Engineer: The target is kinesin light chain from Pleosporomycetidae: MHRQTLATREKVLGKEHPDTLTSVYCLAYLLADRHRYDESAALYKRACAGYRTVLGNDHPTTRACREHYTKMLASREQDPASLPPKIP

The starting nanobody is: QVQLVESGGGLVQVGGSLRLSCVVSGSIADVNVLGWYRQAPGKRREMVADIFDDGGTDYAGSVKGRFTISRDNAKKTSYLQMNNVKPEDTGVYYCRLFSSSSYWGQGTQVTVSS

A model of the two together, with the target as the first chain:
Amino acid sequence: MHRQTLATREKVLGKEHPDTLTSVYCLAYLLADRHRYDESAALYKRACAGYRTVLGNDHPTTRACREHYTKMLASREQDPASLPPKIP
Amino acid sequence: QVQLVESGGGLVQVGGSLRLSCVVSGSIADVNVLGWYRQAPGKRREMVADIFDDGGTDYAGSVKGRFTISRDNAKKTSYLQMNNVKPEDTGVYYCRLFSSSSYWGQGTQVTVSS
């Protein structure tokens, strides 16, 4: 598990360091892949906010983080009943 | 039960402005990500804008610089300010809430006429 790597980077580099944020982001992705969606969402939220603060709203890394976050949220609730009909 | 209600749609002239509102009601305590999507006849529903609880925003390239998403967390409301509208902005606009699950509004029609 990557939680020990994150804890080490937080202690050594700080919670807002870009490498720490990358560890948060990577752990969020891994947890989503393992269907641990609530834990994943918390980490994505932290990573997105951190990247926005450090790199800016429009930075490609910040945008990519937000894209992965919203895609993860959409995929865990992918129920056809909540979507419009398929293209006619 | 969570409900999303859009308002503010209607007819607008090319180059004009329109403001859409989406009110979130029900038992959801936190509103994480609010989005606006749109669907033109015969086309797929597409993302227009998202606003995050930290204030971050993302826009579709076709609307960036013309549309502005904002939120009022106290009122649990999202706004989409549509400026300099074009014929291709015509469609049904849907509010979306990303929370523990995704919720959609009923949609509001925007029609851009020349």

Analyst: All structures and outcomes here are computed predictions, not measurements, and real binding may differ.

Engineer: What does p.Gly56Ser+p.Asp58Glu do in the binder's CDR2?

Analyst: It ranks far lower than the starting sequence. Binder Asp58 originally forms salt bridges with target Arg63 and Arg66, while binder Gly56 only grazes the surface. The variant has no reliable placement. A longer acid or a less flexible backbone could be responsible, but the edits are not separated.

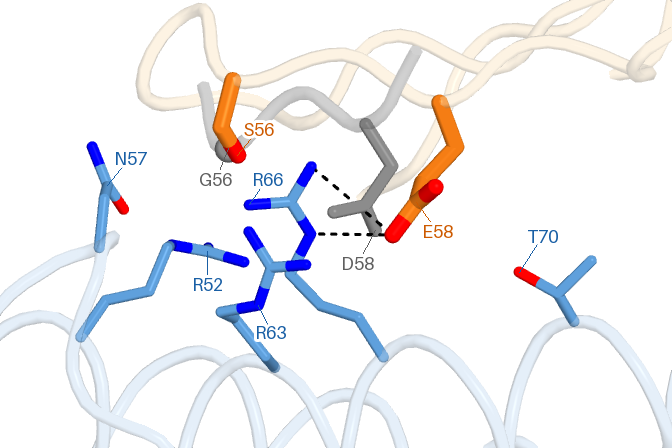
The p.Gly56Ser+p.Asp58Glu edits, with old side chains gray, new ones orange, and target residues including Arg63 and Arg66 blue. Here and below, any dashes link polar atoms that lie close in one sampled model; only those that persist from model to model count as bonds in the text.

Engineer: And p.Ser100Arg, in CDR3?

Analyst: Predicted binding is improved, and this becomes the parent sequence. Serine offers a backbone hydrogen bond to target Arg76. Arginine forms a salt bridge with target Asp38, bonds to the target's Ser82 backbone and lies against its Arg76 and Pro84. These gains apparently outweigh the like charge of Arg76 and salt bridges lost elsewhere.

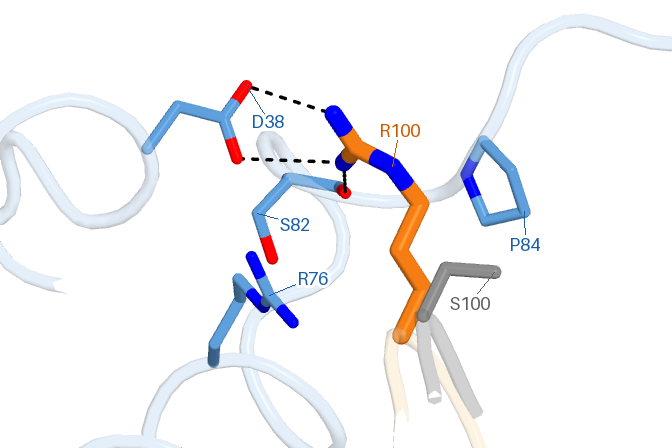
The p.Ser100Arg edit near target Asp38, Arg76, Ser82 and Pro84, with the old binder overlaid on the new pose.

Engineer: What about its neighbour, p.Ser101Met?

Analyst: It is predicted to be harmless, but brings no gain and is not kept. Serine and methionine both merely brush target Glu77, so the larger side chain seems to find nothing to hold.

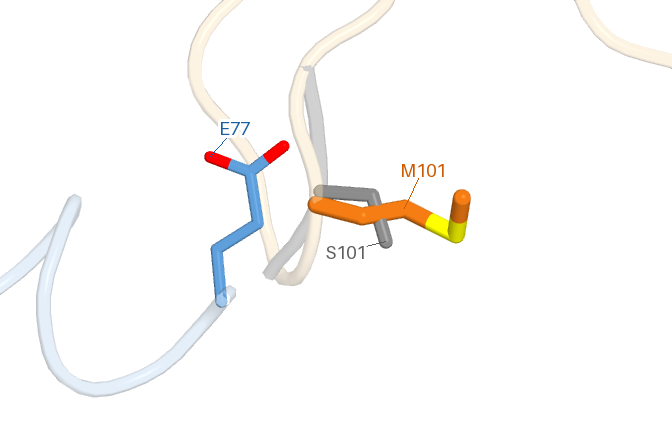
The p.Ser101Met edit beside target Glu77.

Engineer: How does p.Phe52Ser fare in CDR2?

Analyst: It scores far below the parent sequence. The phenylalanine ring rests against target Arg66 and Tyr69, and with serine the binder's position becomes uncertain. A small hydroxyl side chain probably cannot replace that broad aromatic surface.

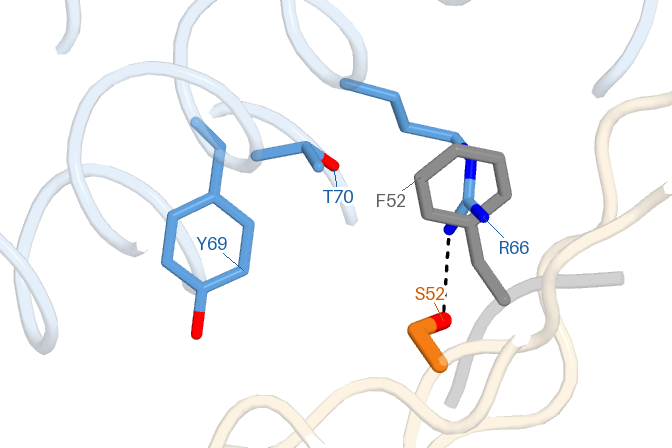
The p.Phe52Ser edit with target Arg66, Tyr69 and Thr70.

Engineer: What happens with p.Val31Leu+p.Asp54Gln, across CDR1 and CDR2?

Analyst: Predicted binding is greatly reduced. In the parent sequence, the valine touches target Ala41 and Tyr69, while the aspartate sits against target Ala49 and pairs with target Arg52. The variant finds no dependable pose. Glutamine lacks the charge for that salt bridge, though either edit could contribute.

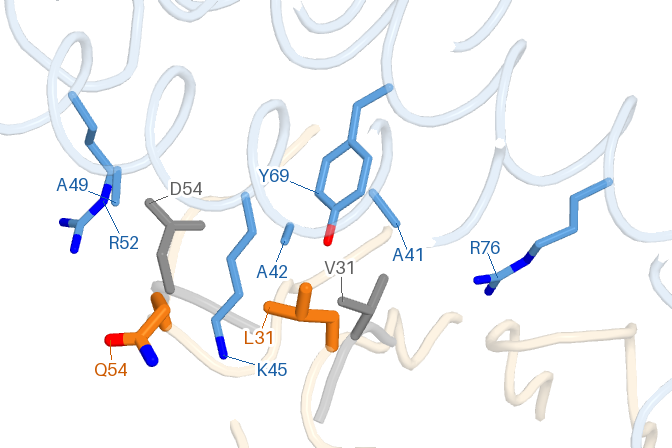
The p.Val31Leu+p.Asp54Gln variant overlaid on the earlier pose, near target Ala41, Ala49, Arg52 and Tyr69.

Engineer: And p.Val31Leu alone?

Analyst: Predicted binding is essentially unchanged, and the parent sequence stays. Leucine makes no lasting contact, and the pose shifts. This points toward the glutamine edit, or the combination, in the previous variant. Yet binder Asp54 loses its salt bridge here too, so that bridge alone cannot explain the difference.

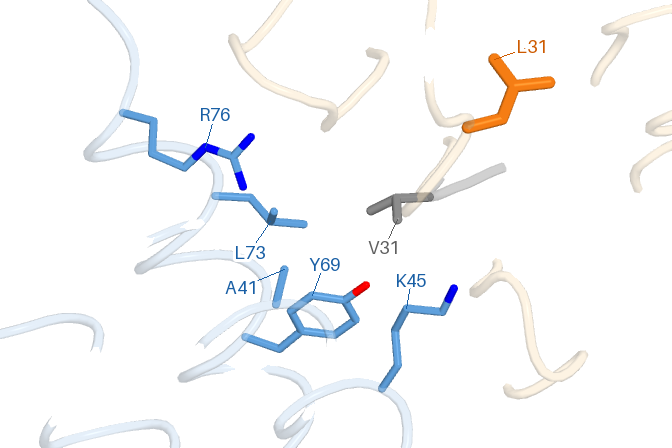
The p.Val31Leu edit with target residues including Ala41 and Tyr69.

Engineer: What about p.Asp54Lys+p.Ser102Ala, in CDR2 and CDR3?

Analyst: That pair is predicted to be very harmful. The aspartate's links to target Arg52 and the serine's hydrogen bonds to target Glu77 give way to a different pose, with lysine beside target Arg9 and alanine against target Tyr29. Repulsion between lysine and Arg52 may disfavor the original pose, although that edit is not isolated.

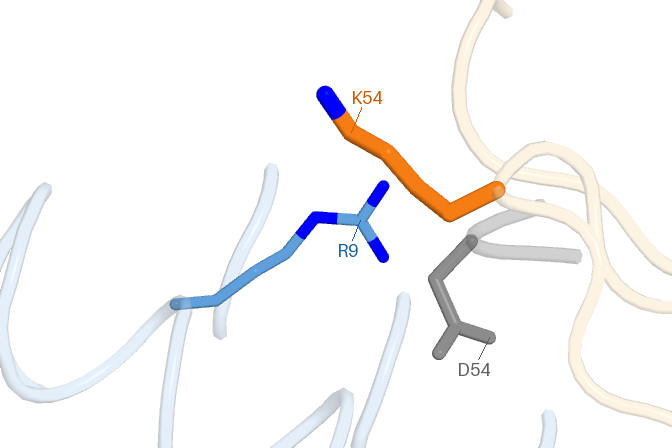
The p.Asp54Lys edit near target Arg9, with the old binder overlaid on the new pose.

Engineer: How does p.Asp53Asn+p.Asp58Pro do, both in CDR2?

Analyst: It ranks far lower. Binder Asp53 normally lies against target Lys45 and hydrogen bonds to target Tyr69, while binder Asp58 pairs with target Arg63 and Arg66. No convincing arrangement remains. Removing acids from this basic patch is a plausible cause, and proline may also distort the backbone.

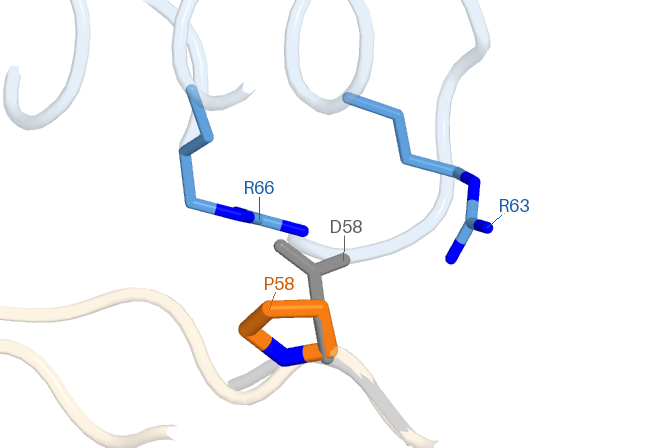
The p.Asp58Pro edit overlaid on the earlier pose, beside target Arg63 and Arg66.

Engineer: And p.Asp53Tyr by itself?

Analyst: Predicted binding is reduced. Tyrosine still touches target Lys45 but loses the packing and hydrogen bond with target Tyr69. A compact acid seems to suit this spot better than a bulky ring.

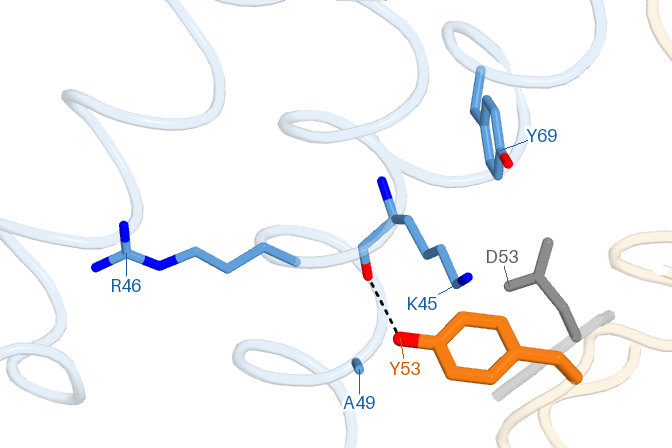
The p.Asp53Tyr edit among target Lys45, Arg46, Ala49 and Tyr69.

Engineer: What comes of p.Leu34Met+p.Phe98Leu, in CDR1 and CDR3?

Analyst: It scores above the parent sequence, and both edits carry forward. Binder position 34 has no stable target contact before or after. The phenylalanine covers target Thr70, Leu73, Ala74 and Glu77, whereas leucine keeps only Leu73. Meanwhile, binder Asn32 gains hydrogen bonds to target Tyr69 and Arg76. Those also appear with p.Ser101Met without benefit, so the contacts do not clearly explain the gain.

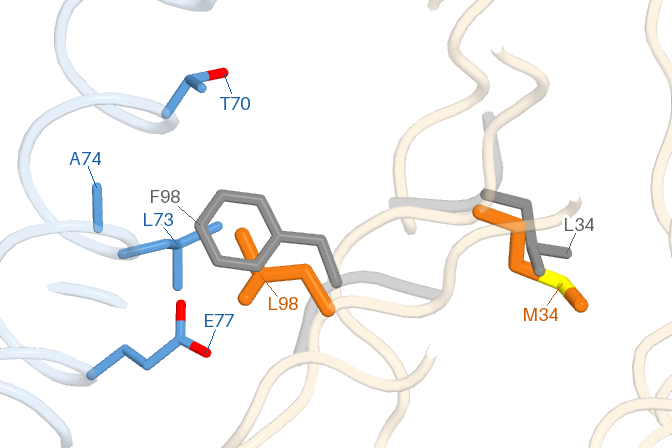
The p.Leu34Met+p.Phe98Leu edits with target Thr70, Leu73, Ala74 and Glu77.

Engineer: Back in CDR2, what about p.Gly56Glu+p.Asp58Trp?

Analyst: Predicted binding is sharply reduced. Tryptophan cannot reproduce the aspartate's salt bridge to target Arg66, and glutamate adds bulk where glycine skims target Arg52, Asn57 and Arg66. Either might explain why the binder cannot be placed with confidence.

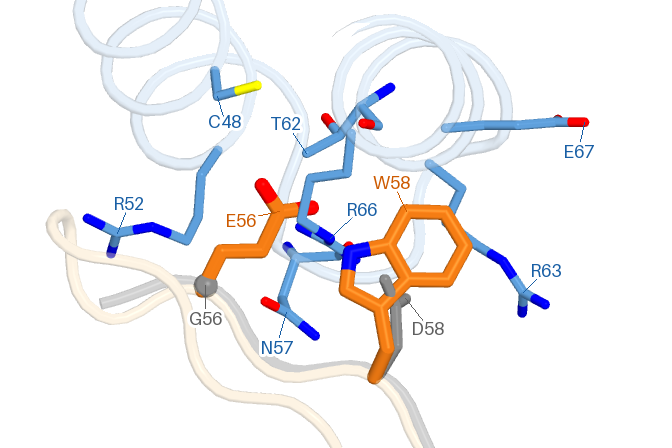
The p.Gly56Glu+p.Asp58Trp variant overlaid on the earlier pose, near target Arg52, Asn57, Arg63 and Arg66.

Engineer: How does p.Arg100Tyr+p.Ser101Gly fare in CDR3?

Analyst: It is predicted to be helpful and becomes the parent sequence. Arginine pairs with target Asp38 but sits near the positive target Arg76. Tyrosine hydrogen bonds to both and lies along target Arg76, Glu77 and Gln78. Glycine replaces a glancing contact with a backbone-to-backbone hydrogen bond to target Leu73, and binder Asp30 gains a salt bridge to target Arg76. Charge relief and backbone freedom may both contribute.

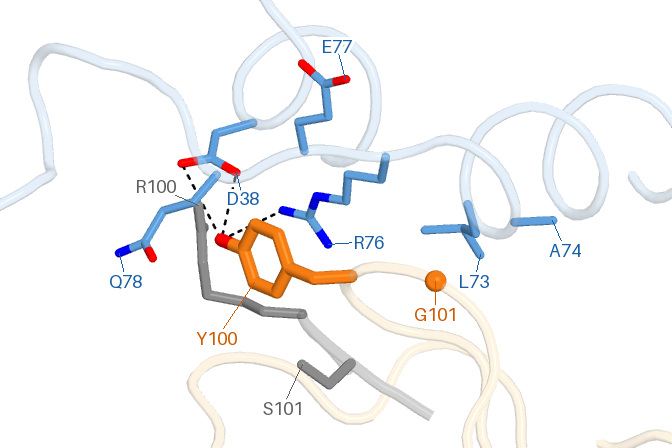
The p.Arg100Tyr+p.Ser101Gly edits with target residues including Asp38, Leu73, Arg76 and Gln78.

Engineer: What about p.Asp53Tyr+p.Leu98Tyr, in CDR2 and CDR3?

Analyst: This variant ranks lower. The pose shifts, and binder Tyr53 holds none of the aspartate's contacts with target Lys45 and Tyr69. Binder Tyr98 retains target Thr70 and Leu73 but loses Ala74, which leucine reaches in the parent sequence. Since p.Asp53Tyr also ranks lower alone, the effect of Tyr98 is unclear.

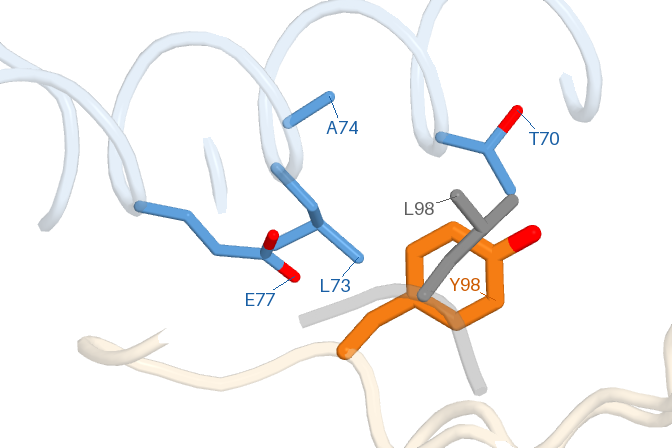
The p.Leu98Tyr edit beside target Thr70, Leu73, Ala74 and Glu77.

Engineer: And p.Asn32Tyr, in CDR1?

Analyst: It is predicted to be harmful. Asparagine hydrogen bonds to target Tyr69 and Arg76, whereas tyrosine only rests against target Ala41, Tyr69 and Leu73. Binder Asp30, Ser99 and Tyr100 also lose polar links to target Arg76, suggesting that the ring disrupts a shared network.

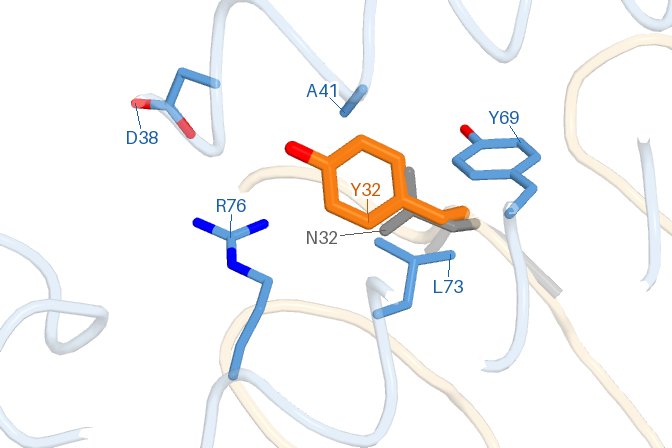
The p.Asn32Tyr edit with target residues including Ala41, Tyr69, Leu73 and Arg76.

Engineer: What does p.Asp30Arg do in the same loop?

Analyst: It scores below the parent sequence. The salt bridge switches from target Arg76 to target Asp38. Binder Tyr100 loses its hydrogen bond to Arg76, and binder Leu98 leaves target Thr70 and Ala74. The new pairing apparently does not make up for those losses.

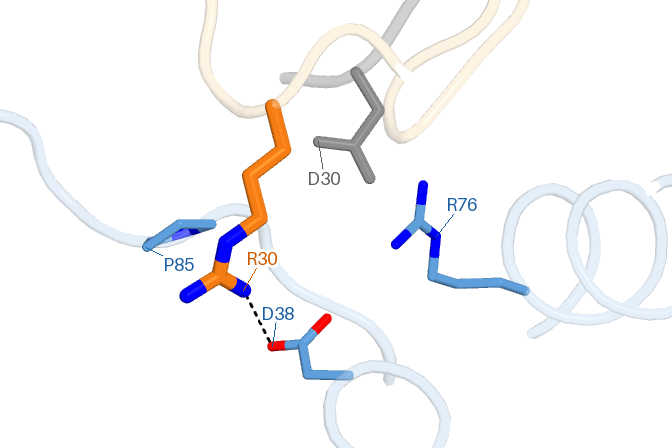
The p.Asp30Arg edit near target Asp38, Arg76 and Pro85.

Engineer: And p.Gly56Glu+p.Tyr100Asp, in CDR2 and CDR3?

Analyst: It ranks far lower, with no trustworthy pose. Aspartate removes the ring lying along target Arg76, Glu77 and Gln78 and would put negative charge near target Asp38. Glutamate may also crowd the glycine's site, so neither edit can take the blame alone.

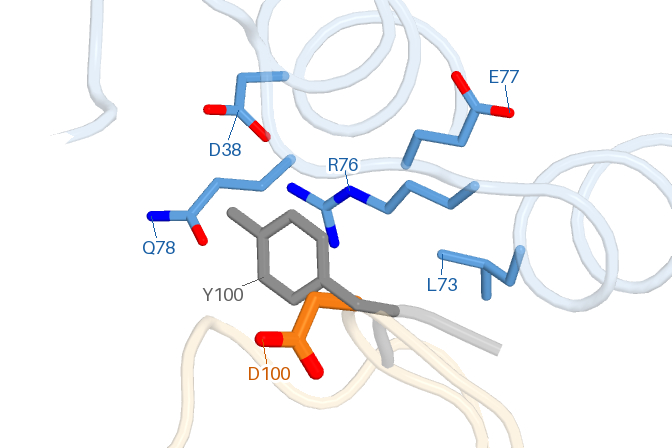
The p.Tyr100Asp edit overlaid on the earlier pose, near target Asp38, Arg76, Glu77 and Gln78.

Engineer: Which design ranks highest overall?

Analyst: The one carrying p.Leu34Met+p.Phe98Leu+p.Ser100Tyr+p.Ser101Gly relative to the start. It ranks far higher than the starting nanobody, and its predicted interface is confident.

Its sequence is: QVQLVESGGGLVQVGGSLRLSCVVSGSIADVNVMGWYRQAPGKRREMVADIFDDGGTDYAGSVKGRFTISRDNAKKTSYLQMNNVKPEDTGVYYCRLLSYGSYWGQGTQVTVSS

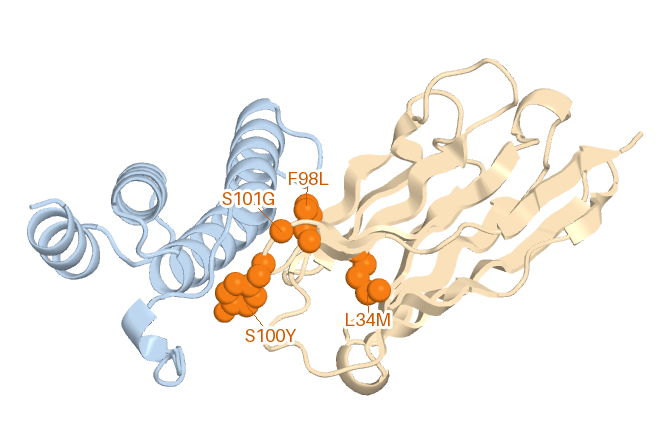
The whole final complex, with the target pale blue, the binder pale orange and side chains that differ from the start as orange spheres.

Engineer: What does this target want from a binder?

Analyst: The predictions favor an acidic CDR2 with an aromatic anchor. Binder Phe52 rests on target Arg66 and Tyr69, while binder Asp53, Asp54 and Asp58 face the target's basic Lys45, Arg52, Arg63 and Arg66. Binder Thr57 adds backbone hydrogen bonding, and framework Lys64 pairs with the target's own Asp58.

In CDR3, they favor leucine at 98 against the helix around target Leu73, tyrosine at 100 linking target Asp38 and Arg76, and glycine at 101, although these arrive in paired edits, as does binder Met34. In CDR1, they favor an acid at 30 and a small hydrogen bonding side chain at 32, both engaging target Arg76.

They disfavor serine at binder position 52, tyrosine at 32 or 53, and arginine at 30. Variants replacing binder Asp54, Gly56 or Asp58, or putting aspartate at 100, all rank far lower, though that evidence comes only from combined edits.